Interviewer: The target is a bacterial TusE/DsrC/DsvC family sulfur relay protein: MKVGGEDMAYHVRLKDKRYLLTEKDYLVNVEAWDSEIRDWLADRVGVELAQEHLDAIEFIRNTYTKRKTHPNPRVIAANLAKKYGPDKGSLRHFYSLFPKGVQQAFAIAGVPMQGFCF

The starting binder is a nanobody, numbered sequentially along its chain: DVQLVESGGGLVQPGGSLRLSCAASGRTSGLYNIGWFRQAPGKEREFIGAIDLIMNSEYYALSEYGRFTISRDNSKNTLYLQMNSLRPEDTAVYYCAASTSRGRLTVENADYWGQGTLVTVSS

Co-folded model of the target and the binder:
Amino acid sequence: MKVGGEDMAYHVRLKDKRYLLTEKDYLVNVEAWDSEIRDWLADRVGVELAQEHLDAIEFIRNTYTKRKTHPNPRVIAANLAKKYGPDKGSLRHFYSLFPKGVQQAFAIAGVPMQGFCF
Amino acid sequence: DVQLVESGGGLVQPGGSLRLSCAASGRTSGLYNIGWFRQAPGKEREFIGAIDLIMNSEYYALSEYGRFTISRDNSKNTLYLQMNSLRPEDTAVYYCAASTSRGRLTVENADYWGQGTLVTVSS
Repeated sequence: MKVGGEDMAYHVRLKDKRYLLTEKDYLVNVEAWDSEIRDWLADRVGVELAQEHLDAIEFIRNTYTKRKTHPNPRVIAANLAKKYGPDKGSLRHFYSLFPKGVQQAFAIAGVPMQGFCF
Repeated sequence: DVQLVESGGGLVQPGGSLRLSCAASGRTSGLYNIGWFRQAPGKEREFIGAIDLIMNSEYYALSEYGRFTISRDNSKNTLYLQMNSLRPEDTAVYYCAASTSRGRLTVENADYWGQGTLVTVSS
């Protein structure tokens, strides 16, 4: 839901495809997400993607696909621990991957931000 | 510092085309964005589109539906705005602007501005 403000969105062209983004740099159409817009969004939020980031992003997208919800940082970290071991299952480790918080991960994952009003 | 000089403005008939240029000079290596704004009489300065110089990607205001295309000549530090199917409401002063901050180019975060070039669309 969009409330107030004209020009609340913009689009970016990557190769032959256009991506519609909100003013806060969230992808509008979850189905348009791919590795090109993923990398563009990561650059915009200031995160350099490594395999652990990609695994977290995939988990976030799978959670949205299956449950239409967004996992909290503890759940994301617990999922990473399944692959990387219990030392990687902490909130401390999560914030080493996403220093400004889970909103960075959601933005890069291109999942809908429910109740977008303002 | 960075200097931006627009050119190519003028009088054009409705339905016509016009290509604006913005020559950038000086310490351009620190720029993150370079793009175009316009200001019609009595209105606020309006974003048109820009190039993200790190990802080398174009982005545009939602209101633009492909009549305007931004491009850059990397070898000459020149930004272009190709405007097609011009209408009287496109009459404005067109500005080149650039920023040194990450994030989307806005009026508020633009560090450098050109003097502007007038485009008049009229029969």

Designer: Every structure and outcome here is a computed prediction, unconfirmed by experiment.

Interviewer: Should I expect E58D, in the binder's CDR2, to boost binding?

Designer: No, expect no real change. The acid is shorter, but neither version docks convincingly. The starting design remains the parent, the best so far.

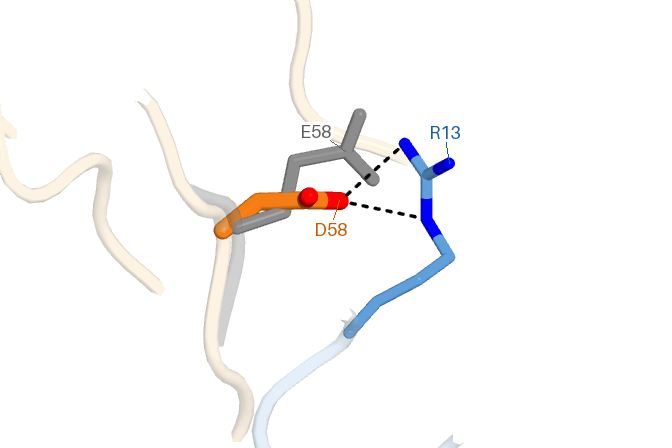
E58D beside target R13, with the old side chain gray, the new one orange and target residues blue. Only one of the repeated predictions is pictured each time, with dashes for its possible hydrogen bonds; some don't hold up in repeat predictions, and the text doesn't count them.

Interviewer: Is D52E, also in CDR2, expected to increase affinity?

Designer: No, little change is expected, and it is not kept. The longer acid is modelled near target D43, an unhelpful pairing of like charges.

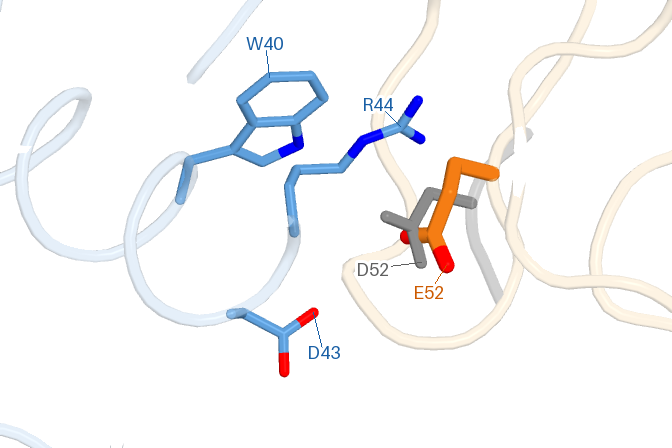
D52E with target W40, D43 and R44.

Interviewer: Is binding lower or higher after M55F in CDR2?

Designer: Neither; it is predicted to be essentially the same. The ring rests against the target's helical D39, W40 and D43, without evident benefit. The parent stays.

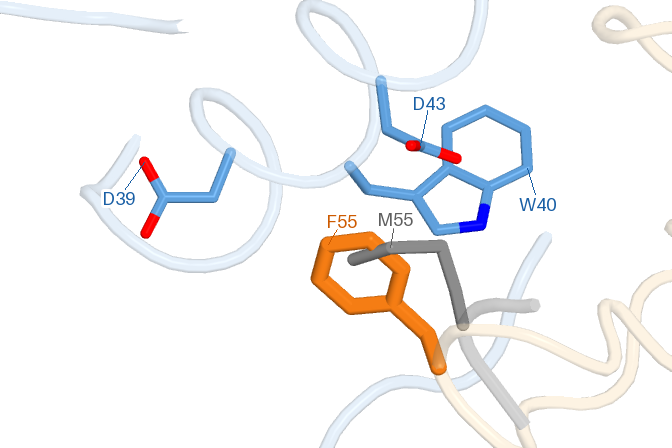
M55F with target D39, W40 and D43.

Interviewer: What would you expect N33R/R102S/G103D/R104M, spanning CDR1 and CDR3, to do to binding?

Designer: Probably weaken it, so the set is dropped. CDR3 loses two positive charges and gains an acid, but there is no reliable pose to explain the decline.

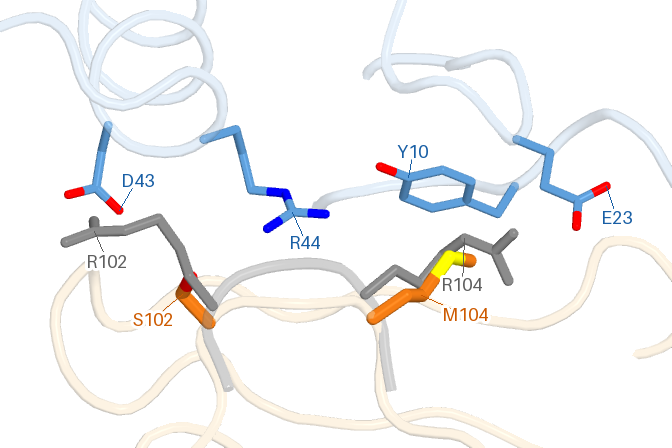
R104M and R102S with target Y10, E23, D43 and R44.

Interviewer: Imagine the parent with E58F/Y59E/R102Q/G103Y in CDR2 and CDR3. How would its affinity compare?

Designer: Lower, by prediction. Charges and aromatic rings are redistributed together, and the docking remains uncertain, so no single substitution can be blamed.

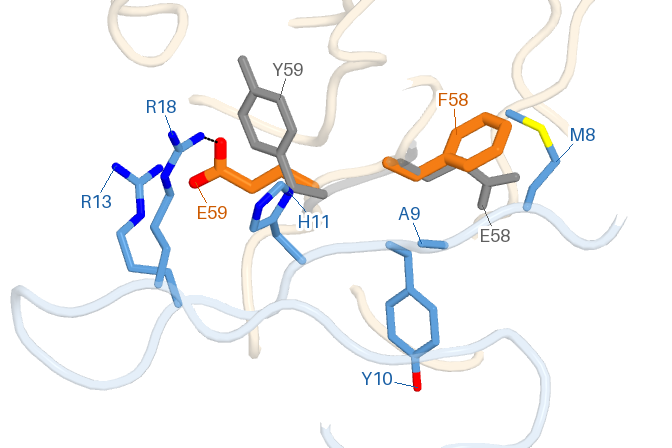
Y59E and E58F near target Y10, H11 and R13, with the old binder laid onto the new pose.

Interviewer: Should I expect N33H/Y59N/R102S/R104K, touching all three CDRs, to boost binding?

Designer: No, expect a decline. Binder position 104 keeps its charge, while 102 loses its charge and 59 its ring. No trustworthy contacts show which matters.

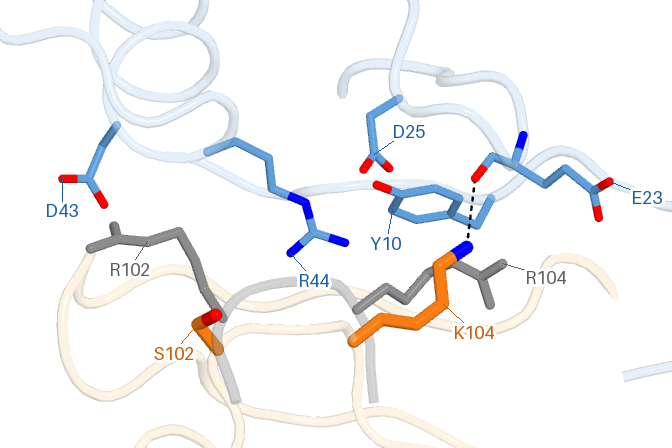
R104K and R102S with target Y10, E23, D25, D43 and R44.

Interviewer: Is D52N expected to increase affinity?

Designer: No, it should stay about level. The neutral amide hydrogen-bonds to target D43, which looks more comfortable than glutamate did, yet neither displaces the parent.

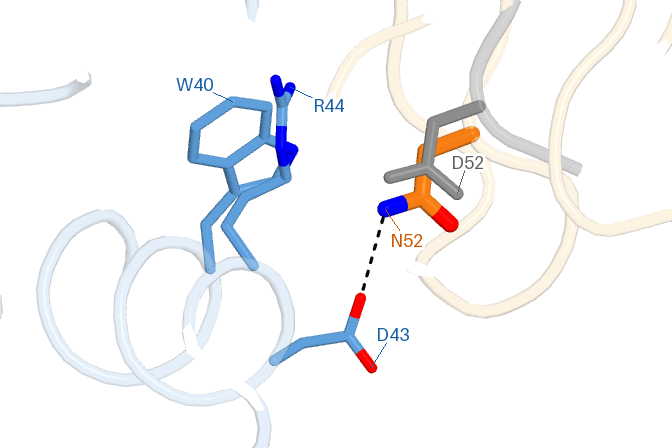
D52N with target W40, D43 and R44.

Interviewer: Is binding lower or higher after R102Y in CDR3?

Designer: Lower, in the prediction. This isolates position 102 and suggests that its positive charge or flexible reach is useful, though no dependable pose identifies a partner.

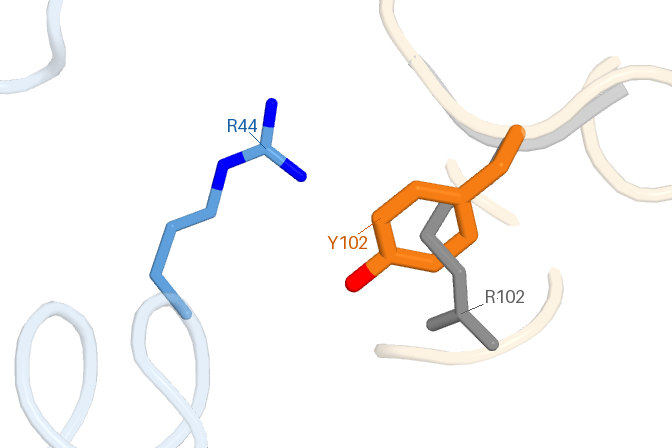
R102Y near target R44, with the old binder laid onto the new pose.

Interviewer: What would I54V/E58H/R102G/R104S do to binding, if anything?

Designer: I expect it to weaken. Two CDR3 arginines give way to small residues, alongside two CDR2 changes. With the binder's placement unsettled, the cause stays open.

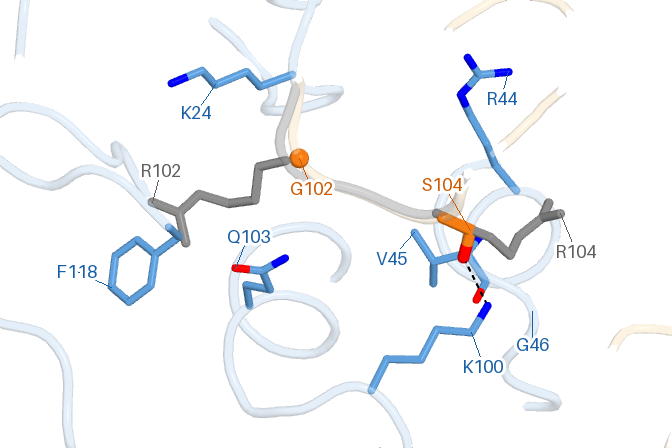
R104S and R102G near target K24, R44, V45 and G46, with the old binder laid onto the new pose.

Interviewer: Suppose the binder carries D52Q/S57P/Y59E/R104P. How does its affinity compare?

Designer: It is predicted to fall below the parent's. Prolines restrict the backbone and might distort CDR2 and CDR3, but that is conjecture without a credible pose.

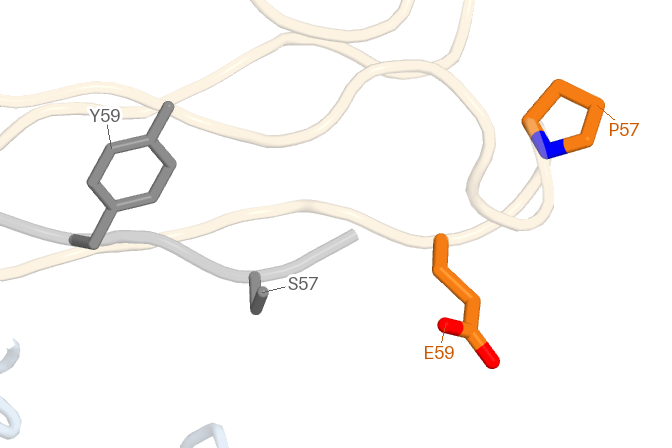
Y59E and S57P, with the old binder laid onto the new pose and no target residue close enough to draw.

Interviewer: Should I expect N33W in CDR1 to boost binding?

Designer: No, expect a decline. Tryptophan may be too bulky to replace this small polar residue, although the docking is too uncertain to tell.

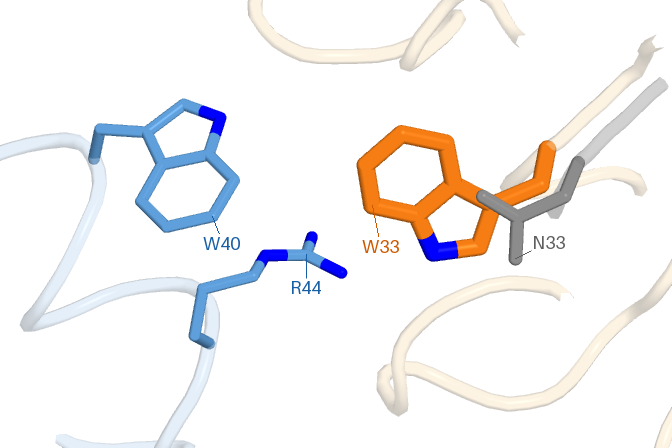
N33W with target W40 and R44.

Interviewer: Is D52K/S57F/R104P/D111Q expected to increase affinity?

Designer: No, a decrease is expected. CDR2 gets a charge reversal and a large ring, while CDR3 loses two charged residues. No reliable contacts separate those effects. The starting design is still the parent.

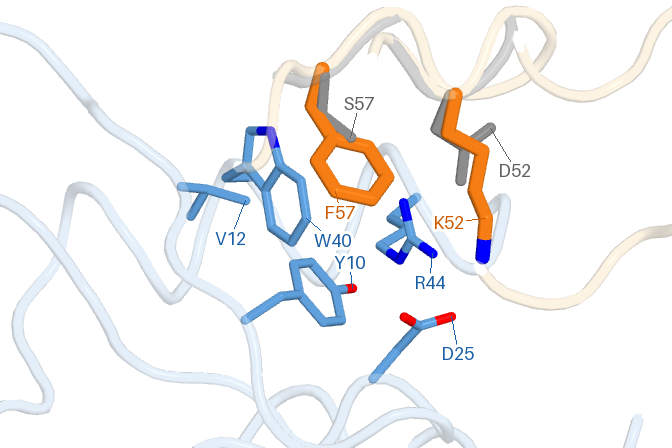
S57F and D52K near target Y10, V12, D25, W40 and R44, with the old binder laid onto the new pose.

Interviewer: Is binding lower or higher after S57V in CDR2?

Designer: Far higher, by prediction, and this becomes the parent. The serine version had no settled placement, whereas valine nestles against target L14, on a strand, and W40, on a helix. A compact hydrophobic side chain plausibly anchors the loop between them. Proline and phenylalanine appeared here only alongside other substitutions, so their own fit is unknown.

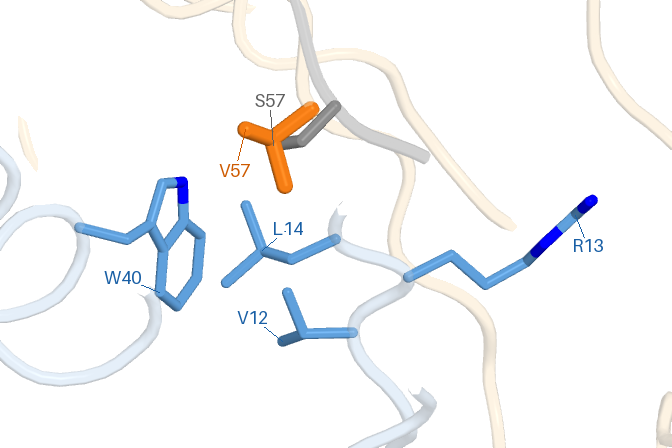
S57V with target V12, R13, L14 and W40.

Interviewer: What would you expect G103R in CDR3 to do to binding?

Designer: Probably strengthen it, so it is carried forward. Glycine offered a backbone hydrogen bond to target R44. Arginine keeps that and adds a salt bridge to D25 in a target loop. Elsewhere, binder Y65 gains a hydrogen bond to target R18, and either addition may contribute.

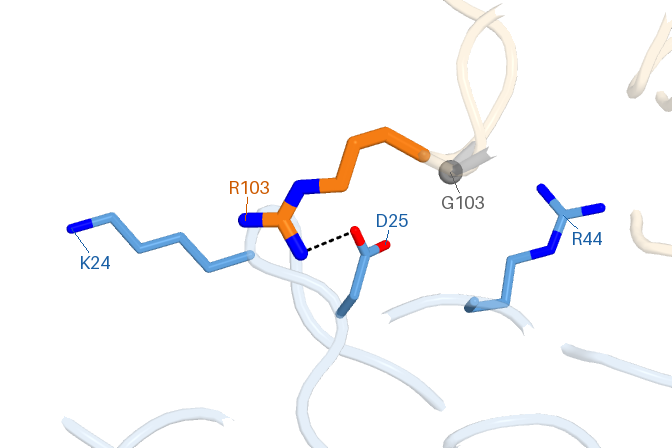
G103R with target K24, D25 and R44.

Interviewer: Imagine this parent with only the reversion V57S. How would its affinity compare?

Designer: Predicted affinity is far lower, so valine stays. Serine hydrogen-bonds to target W40, but the packing against L14 and W40 disappears, as does the bond from binder Y65 to target R18. A polar contact apparently cannot replace covering that nonpolar patch.

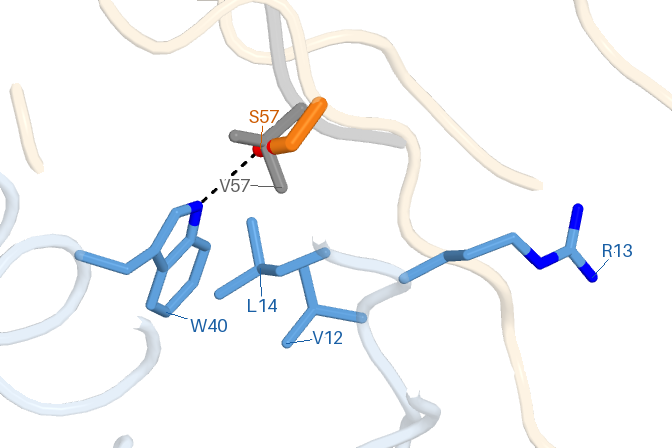
V57S with target V12, R13, L14 and W40.

Interviewer: Should I expect Y32S/N33D/E58D/R102K, across all three CDRs, to boost binding?

Designer: Yes, a boost is predicted, and all four enter the parent. At binder position 33, a hydrogen bond to target R44 becomes a salt bridge, while position 32 only grazes R44 before and after. Binder D58 retains the backbone pairing and salt bridge with target R13 and now also packs against it.

Binder K102 keeps arginine's salt bridge to target D43 and its hydrogen bond to that residue's backbone, but gives up contacts with R44 and G46. The new charge pair at 33 is an appealing explanation, though no trial isolates it. E58D alone made little difference, but in a parent without a stable pose.

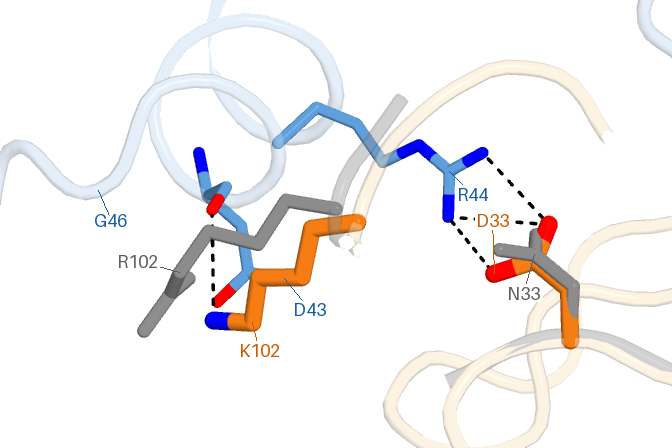
R102K and N33D with target D43, R44 and G46.

Interviewer: Is K102E in CDR3 expected to increase affinity?

Designer: No, a large decrease is expected, and lysine stays. It paired with target D43, whereas the glutamate version no longer docks convincingly. The likely reason is that an attraction has become a repulsion.

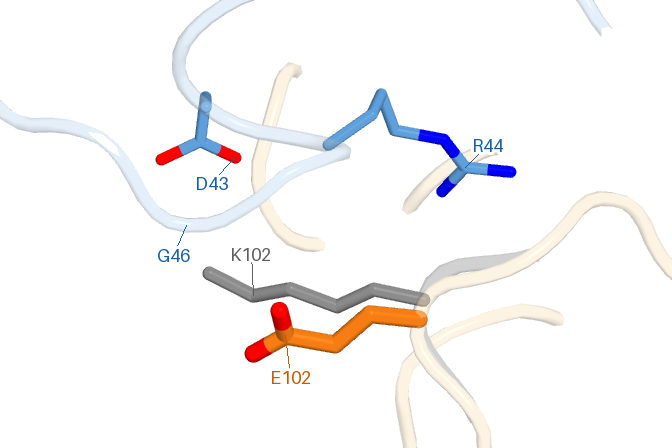
K102E near target D43, R44 and G46, with the variant laid onto the earlier design's pose.

Interviewer: Which design is best overall?

Designer: The one carrying Y32S/N33D/S57V/E58D/R102K/G103R. It has a confidently modelled interface and is predicted to bind far better than the start: DVQLVESGGGLVQPGGSLRLSCAASGRTSGLSDIGWFRQAPGKEREFIGAIDLIMNVDYYALSEYGRFTISRDNSKNTLYLQMNSLRPEDTAVYYCAASTSKRRLTVENADYWGQGTLVTVSS

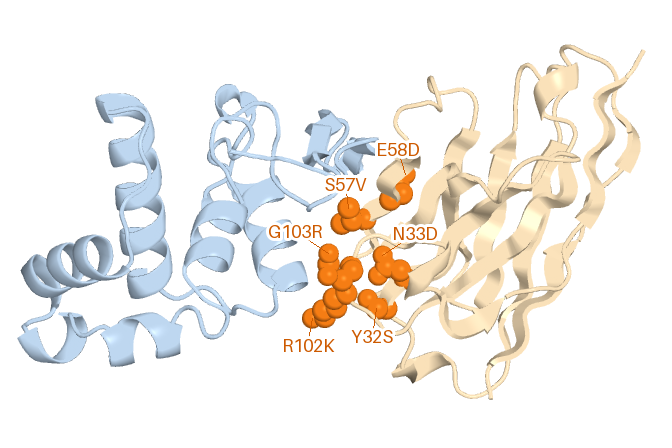
The whole final complex, with the target pale blue, the binder pale orange and side chains that differ from the start as orange spheres.

Interviewer: What does this target want from a binder?

Designer: The predictions favor a compact hydrophobic residue at binder position 57, against target L14 and W40, with binder M55 covering W40 and D43 nearby. Along the target's strand, binder D58 and Y60 pair backbone to backbone with R13 and H11, and the acid at 58 complements R13's charge. Binder Y59 lies against target Y10 and V12, binder L62 against A9, and binder R104 against Y10.

At the target's helix, they favor complementary charges: a positive residue at binder 102 for D43, and aspartates at 33 and 52 for R44, although D52 also sits near D43's like charge. Arginine is favored over glycine at 103, but the final model shows only its backbone bond to target R44, without the D25 salt bridge.

They argue against serine at 57, an acid or tyrosine at 102, and tryptophan at 33. Every set that replaced binder R104 also fared worse, though that position was never changed alone.